# Side-chain recognition between a minibinder and an MmcQ/YjbR family protein

The target is an MmcQ/YjbR family DNA-binding protein from Pseudomonadota.

Target sequence: MTGGGRYPPVMLTPDDVRRIALGQPEAYEADHHGMPSFRVGKKIFCTIHQDQPRAMLKLDPEDQRNLCEADPGVIEAVAGYWGANGSTFVWFEKVEAGRFADLMWMAWAQVAPKRLVALASTRIYKGG

Starting minibinder sequence: MTPEELDEYIKLRQTIRLIQMILIQKFGINPKKNPKIIQKAVDKALKEGLYELEDIIKIAEEVVKE

Predicted starting complex, target first:
């Protein structure tokens, strides 16, 4: 039983984004003006736009600026006051799953209680 | 920025947050009052390629002692 050939690139779907967001410690889903939102405590770290393949991640403004410069057209600040406070669009079909999961963690860590971030710190960076 | 440089940036920011939380939670150190201690810990972790929790704790212990 050999399939042969290349598998297509794996593109993230909204359901994949939901699974990654809910994988964060104490994350839960709630409605935000008709959009799925993902929260820890009372704070939103992610929303999913269902009419476009993008998610909003709430990032530290320094990270947002640097990431938007690094990957324009894939990572971009939300317009206006929301963007100034770190709301960041990520076009998740254009992002490899591992990188997107890392970005999701950054968003979660930005708003999560320090106790939870300290517990999650058992995840160890490996690489160059 | 290349995809590799983007991944390196992300991992750097994660490492910084891990070190900050360990200094605060385990050692009671306020990184805002001791900005050089966080930089020393980050530099040592990256230079030595030490990213496991036990290694980061040891690095934090070392930089706390000076």
């Amino acid at each position: 039983m050999t399939g042969g050939g290349r598998y297509p690139p794996v593109m993230l779907t909204p359901d994949d984004v939901r699974r990654i967001a809910l994988g964060q410690p104490e994350a839960y889903e709630a409605d935000h003006h008709g959009m799925p939102s993902f929260r820890v405590g009372k704070k939103i770290f992610c929303t999913i736009h269902q009419d476009q393949p993008r998610a909003m991640l709430k990032l530290d403004p320094e990270d947002q600026r640097n990431l938007c410069e690094a990957d324009p057209g894939v990572i971009e600040a939300v317009a206006g006051y929301w963007g100034a406070n770190g709301s960041t669009f990520v076009w998740f079909e254009k992002v490899e799953a591992g990188r997107f999961a890392d970005l999701m963690w950054m968003a979660w860590a930005q708003v999560a209680p320090k106790r939870l971030v300290a517990l999650a710190s058992t995840r160890i960076y490996k690489g160059g | 920025m290349t995809p590799e440089e983007l991944d390196e940036y992300i991992k750097l920011r994660q490492t910084i947050r891990l070190i900050q939380m360990i200094l605060i939670q385990k050692f009671g150190i306020n990184p805002k009052k001791n900005p050089k201690i966080i930089q020393k810990a980050v530099d040592k972790a990256l230079k030595e390629g030490l990213y496991e929790l036990e290694d980061i704790i040891k690095i934090a212990e070392e930089v706390v002692k000076e």

Every structure and binding outcome described here comes from computation rather than experiment.

## The first helix and the binder's N-terminus

The first design carries R13Y. In the starting binder, Arg13 of helix 1 forms salt bridges with the target's Glu62 and Asp63 and rests against its Met106. R13Y appears to leave predicted affinity lower, so the starting sequence remains the best design so far. The mutant has no reliable bound structure, but a neutral tyrosine presumably cannot replace a positive charge beside these carboxylates.

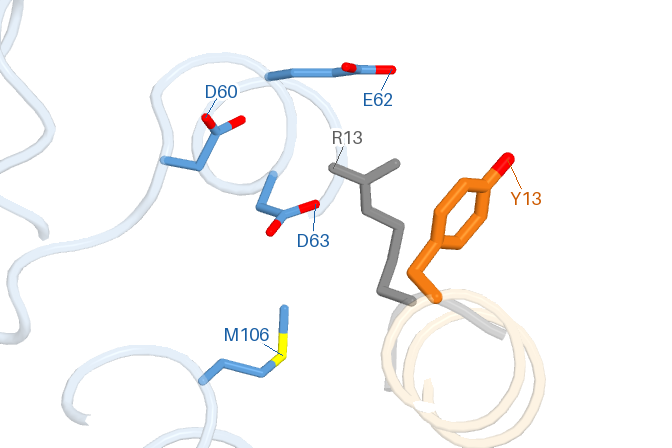
R13Y overlaid on the earlier design's pose, with the old side chain in gray, the new one in orange, and target residues Asp60, Glu62, Asp63 and Met106 in blue. Throughout, dashed lines are the polar contacts of just the one model drawn; the description keeps to bonds found in a majority of the models.

I10V shortens the binder's Ile10, which nestles among the target's Arg99, Asp102, Leu103 and Met106. The computed effect on binding is detrimental, and isoleucine stays. The valine variant cannot be placed with confidence. Since only a methylene group is lost, the site probably depends on being closely filled.

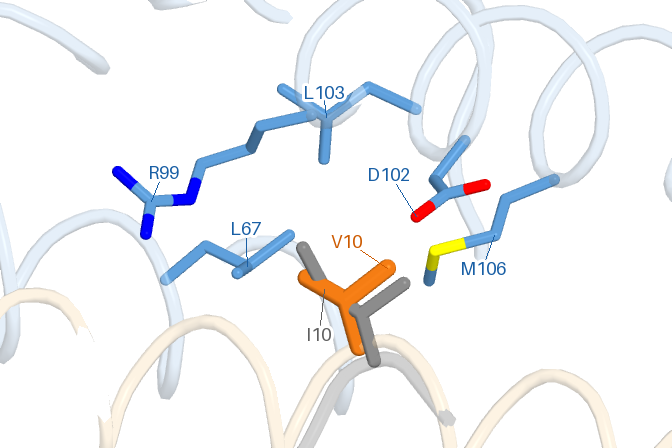
I10V among target residues Leu67, Arg99, Asp102, Leu103 and Met106.

P3E replaces Pro3, which lies at the start of binder helix 1 and only grazes the target's Arg99. After this mutation, the binder is expected to lose affinity relative to the best design so far, and proline is kept. No dependable pose emerges, and so faint an original contact does not explain the loss.

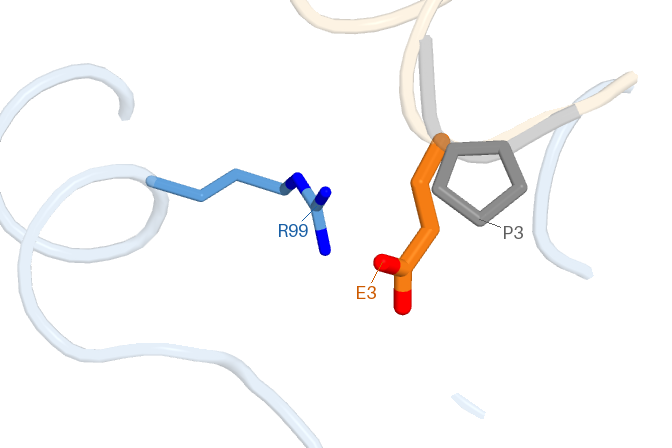
P3E overlaid on the earlier pose, near target Arg99.

R13H puts histidine in place of the binder arginine that pairs with the target's Glu62 and Asp63. In the prediction, this mutant looks like a step backward and is set aside. Its contacts are uncertain. Histidine is shorter than arginine and mostly uncharged at neutral pH, so it likely shares tyrosine's inability to sustain the salt bridges.

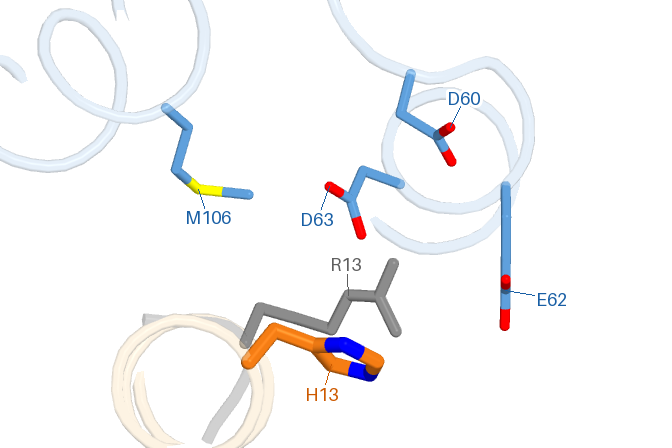
R13H overlaid on the earlier pose, with target Asp60, Glu62, Asp63 and Met106.

M1T alters the binder's Met1, a loop residue lying against the target's Ala70. The mutation would seem to leave modelled affinity lower, and methionine remains. The bound arrangement is unresolved, though a short, polar threonine may be unable to cover the alanine as methionine does.

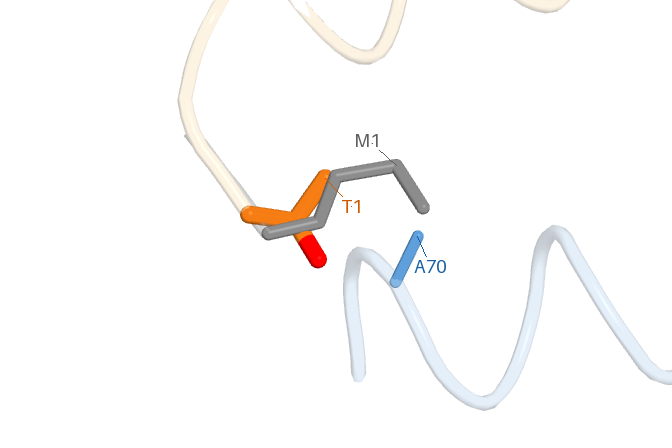
M1T overlaid on the earlier pose, beside target Ala70.

## Helix 1 and the target surface around Arg99 and Trp105

Q14N shortens Gln14, which sits midway along binder helix 1 and leans on the target's Trp105. The predicted effect on binding is strongly favorable, and this becomes the best design so far, with Asn14 carried forward.

Asn14 keeps the contact with target Trp105, adds packing against Met106 and forms a hydrogen bond to the backbone of Asp102. Elsewhere, binder Ile10 now meets target Leu67, and binder Gln25 meets target Lys114. The shorter side chain plausibly holds its amide at a suitable distance from the target backbone while letting the helix settle more snugly.

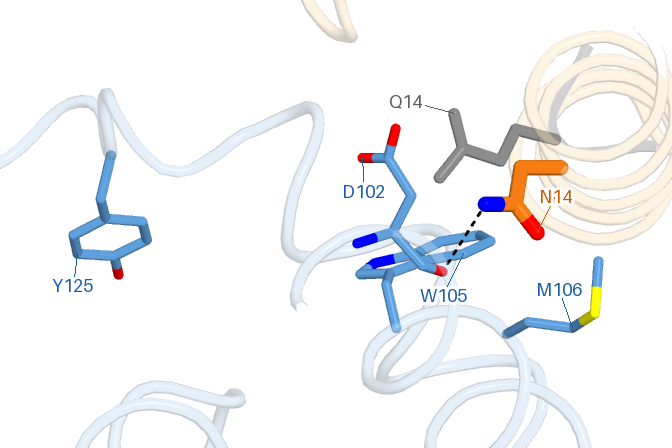
Q14N with target Asp102, Trp105, Met106 and Tyr125.

P3E is next made in the Asn14 design, where the binder's Pro3 rests on the target's own Met1. With this mutation, the binder is predicted to show a large loss in affinity relative to the best design so far, so Pro3 stays. Again there is no trustworthy pose. Glutamate seems unsuitable here in either background, despite the positively charged target Arg99 nearby.

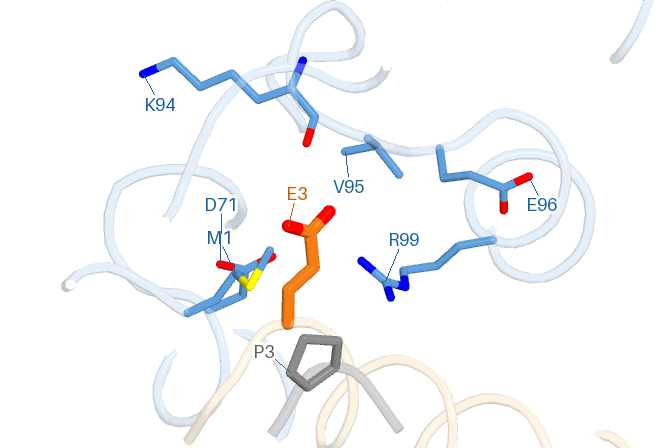
P3E overlaid on the earlier pose, with target residues including Met1, Asp71, Glu96 and Arg99.

D7E lengthens Asp7 of binder helix 1, the salt-bridge partner of the target's Arg99. As modelled, the mutant looks like a setback, and aspartate is retained. Glu7 makes only glancing contact with that arginine. Because the charge is unchanged, the pairing probably depends on where the carboxylate is held.

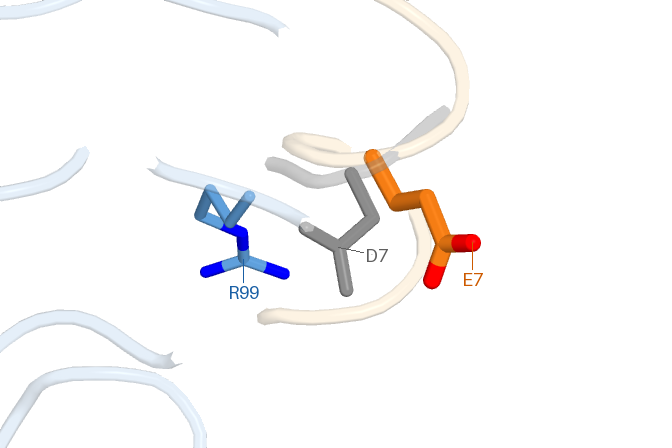
D7E beside target Arg99.

L12K places a charge on helix 1 at the binder's Leu12, which has no persistent contact with the target. It seems to leave predicted affinity about where it was, and the mutation is not adopted. Lys12 likewise finds no steady partner, which may explain the tolerance. Binder Leu53 picks up a contact with target Thr122, without evident benefit.

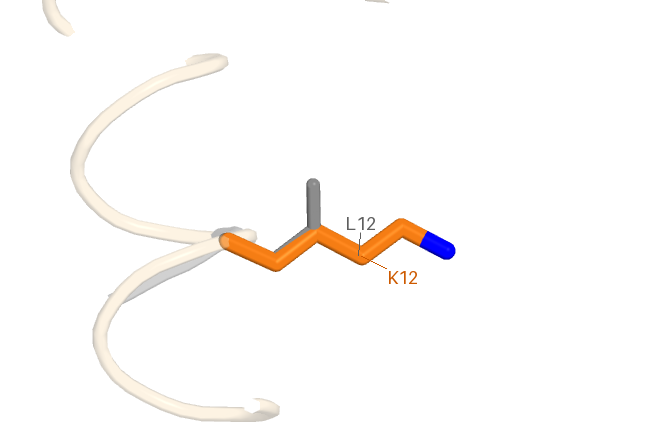
L12K, with no target residue near enough to be drawn.

D7L exchanges the binder's Asp7, paired with target Arg99, for a hydrocarbon of similar shape. The computed effect on binding is severely detrimental, and Asp7 remains. The complex cannot be modelled with confidence. Taken with D7E, this suggests that displacing the carboxylate is costly and removing it is costlier.

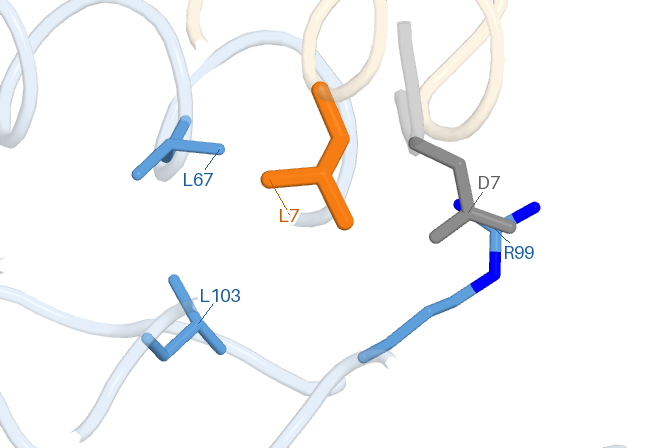
D7L with target Leu67, Arg99 and Leu103.

L6F introduces an aromatic ring at Leu6 of binder helix 1, which lies against the target's Asp71 and Arg99. After L6F, expected affinity falls far below that of the best design so far, and leucine is kept. No convincing bound structure results. The broad, rigid ring may be too large for the space.

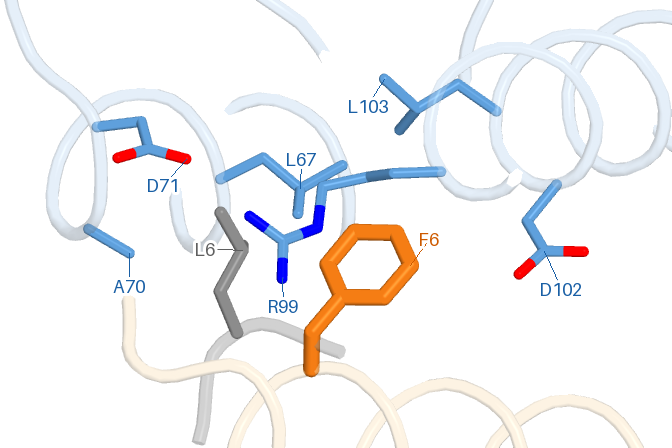
L6F among target residues including Leu67, Ala70, Asp71 and Arg99.

L18Y enlarges the binder's Leu18, farther along helix 1, where it just brushes the target's Trp105 and Val117. This mutant looks like a step down in predicted binding and is not retained. Tyr18 does pack against target Trp105 and Arg123, so the contacts alone do not account for the result.

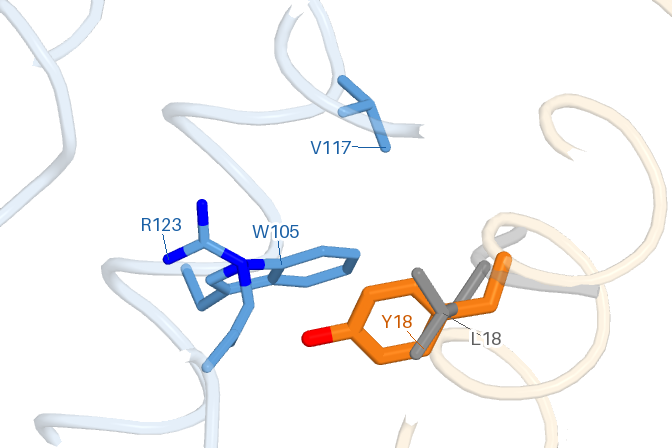
L18Y with target Trp105, Val117 and Arg123.

## The patch around target Leu67 and Ala70

M1V substitutes valine for the binder's N-terminal methionine, which covers target Ala70. It appears to leave computed affinity much lower, and Met1 stays. The variant's placement is uncertain. Valine and threonine differ in polarity but are both short and branched, which suggests that methionine's reach or flexibility matters here.

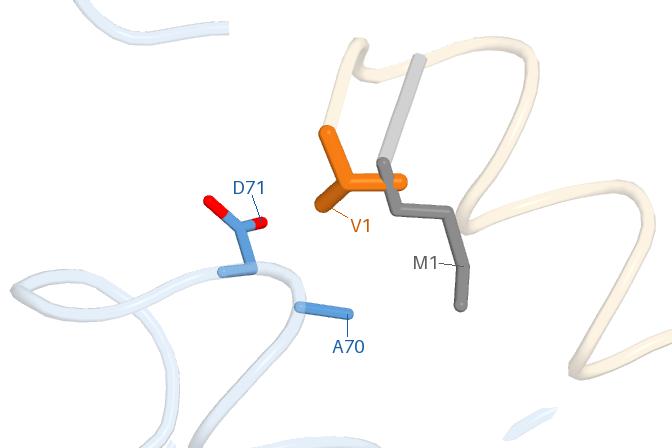
M1V overlaid on the earlier pose, near target Ala70 and Asp71.

I10R brings a long, charged side chain to the binder's Ile10, now surrounded by target Leu67, Arg99, Asp102, Leu103 and Met106. The modelled effect on binding is strongly detrimental, and isoleucine is retained. No reliable pose is found. Arginine would probably crowd this largely nonpolar site and bury a charge in it; together with I10V, that points to a need for both suitable size and hydrophobicity.

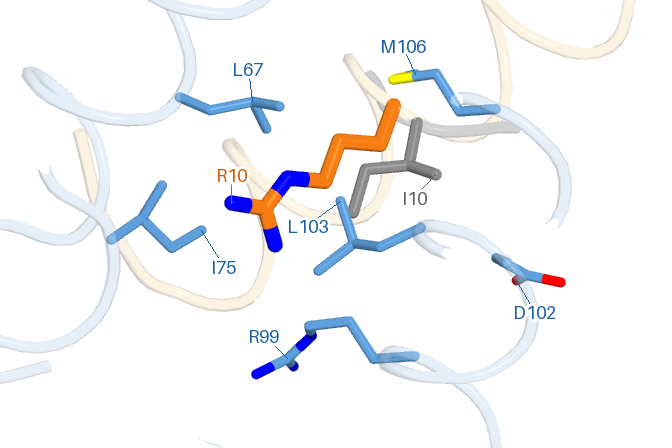
I10R overlaid on the earlier pose, among target Leu67, Ile75, Arg99, Asp102, Leu103 and Met106.

L6I moves the branch point of the binder's Leu6, the neighbor of target Asp71 and Arg99. After L6I, the binder is predicted to be about level in affinity with the best design so far, which keeps its leucine. Ile6 still touches target Asp71 and trades Arg99 for Ala70. The site seems to accept a different aliphatic shape of the same volume more readily than a phenyl ring.

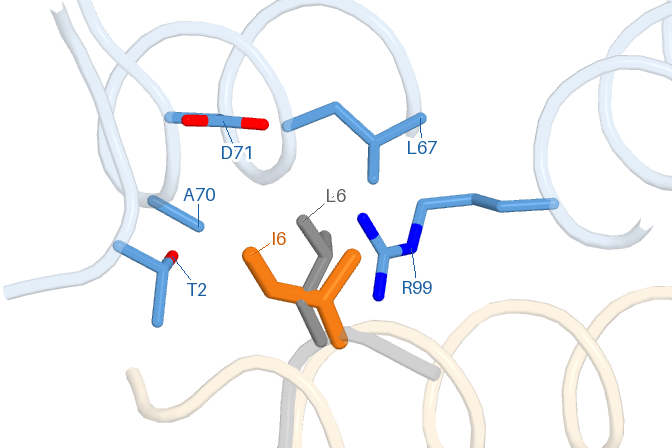
L6I with target Thr2, Leu67, Ala70, Asp71 and Arg99.

Y9N replaces Tyr9 of binder helix 1, which hydrogen-bonds to the target's Asp63 and Asn66 and lies against both of them and Leu67. By prediction, the mutant looks like a long step backward, and tyrosine stays. Its contacts cannot be assigned securely. Asparagine can form hydrogen bonds, but it likely lacks both the reach to these partners and the packing surface of a ring.

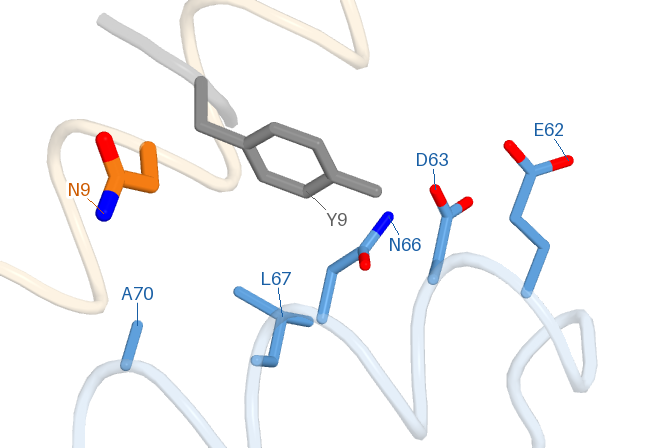
Y9N overlaid on the earlier pose, with target Glu62, Asp63, Asn66, Leu67 and Ala70.

## The margins of the interface

K11A trims Lys11 of binder helix 1. This lysine forms a salt bridge with target Asp102 in the starting complex but scarcely reaches it in the best design so far. The predicted effect on binding is favorable, and Ala11 is carried forward alongside Asn14.

Ala11 lies against Tyr125 in the target's C-terminal loop. The binder's Leu12 now contacts that tyrosine too, and its Thr15 hydrogen-bonds to the tyrosine's backbone, while binder Leu18 meets target Ala118. Removing a long, poorly engaged side chain probably makes room for the loop to lie along helix 1.

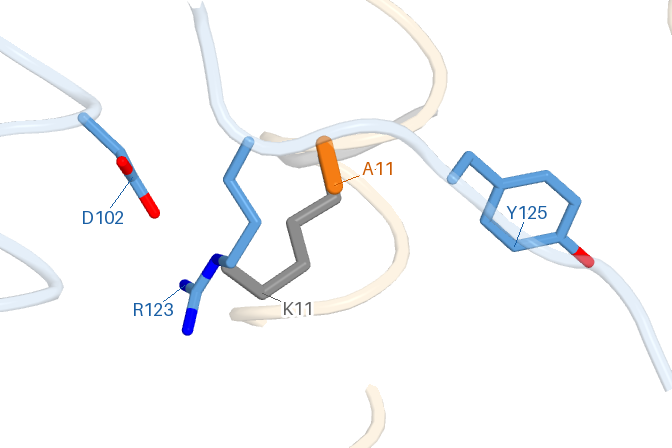
K11A with target Asp102, Arg123 and Tyr125.

P3A changes the binder's Pro3, which in the Ala11 design only skims the target's Thr2, Gly3 and Arg99. In computed binding, the mutant looks like an even trade, and proline is kept. Ala3 is similarly peripheral, lightly touching target Met1 and Arg99. The proline ring thus seems dispensable, and the P3E results more likely reflect something particular to glutamate.

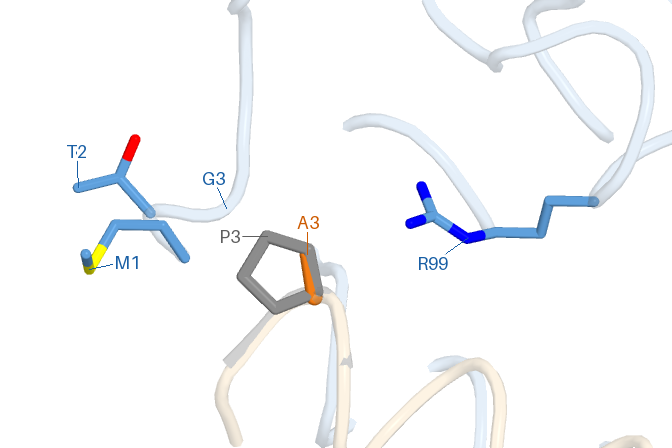
P3A near target Met1, Thr2, Gly3 and Arg99.

L53Q puts a polar amide at Leu53 of binder helix 3, which has no lasting target contact in the best design so far. After L53Q, the binder is expected to show a large gain in affinity over that design, and the mutation is kept. Gln53 makes no steady contact either, although binder Thr15 now also packs against target Tyr125. An indirect effect on the target's loop is possible, but the contacts do not explain a gain of this size.

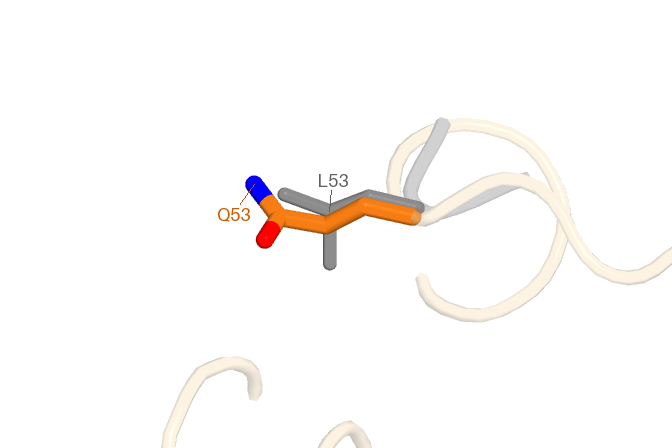
L53Q, with no target residue close enough to be shown.

## The interface as a whole

The best design overall combines K11A, Q14N and L53Q. Its predicted binding is far better than that of the starting sequence, and its interface is modelled with confidence.

Final sequence: MTPEELDEYIALRNTIRLIQMILIQKFGINPKKNPKIIQKAVDKALKEGLYEQEDIIKIAEEVVKE

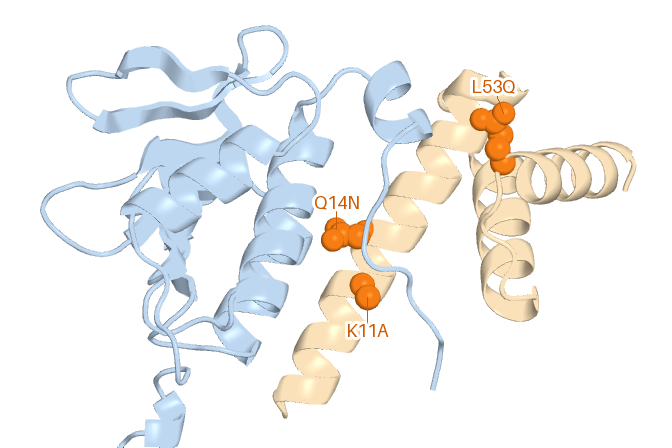
The final complex, with the target in pale blue, the binder in pale orange and the side chains introduced by K11A, Q14N and L53Q as orange spheres.

The predictions favor a binder that lays one long helix across the target, with closely fitted side chains along its first half. Binder position 10 calls for isoleucine in the site lined by target Leu67, Leu103 and Met106. Around it, the preferred binder residues are Asp7 for target Arg99, Arg13 for target Glu62 and Asp63, and Tyr9 for target Asp63, Asn66 and Leu67. The short amide of binder Asn14 suits the backbone of target Asp102. Near the binder's N-terminus, methionine is favored at position 1 and either leucine or isoleucine at position 6.

Toward the target's C-terminal loop, the predictions favor a small residue at binder position 11, with binder Leu12, Thr15 and Tyr51 engaging target Tyr125. They also favor glutamine over leucine at position 53, for reasons that remain unclear. The binder's Met21, Ile22, Ile24, Gln25 and Lys26 extend the packing along the target helix from Lys114 to Leu119, though no mutation tests them.

The changes to avoid, by these predictions, are removing the charge at binder position 7 or 13, lengthening Asp7, shrinking Met1, Tyr9 or Ile10, and placing arginine at position 10. Glutamate at position 3 and the aromatic rings tried at positions 6 and 18 are also disfavored. Side-chain length appears to matter as much as chemical class on this surface, where a single methylene group at position 7, 10 or 14 is enough to shift predicted binding.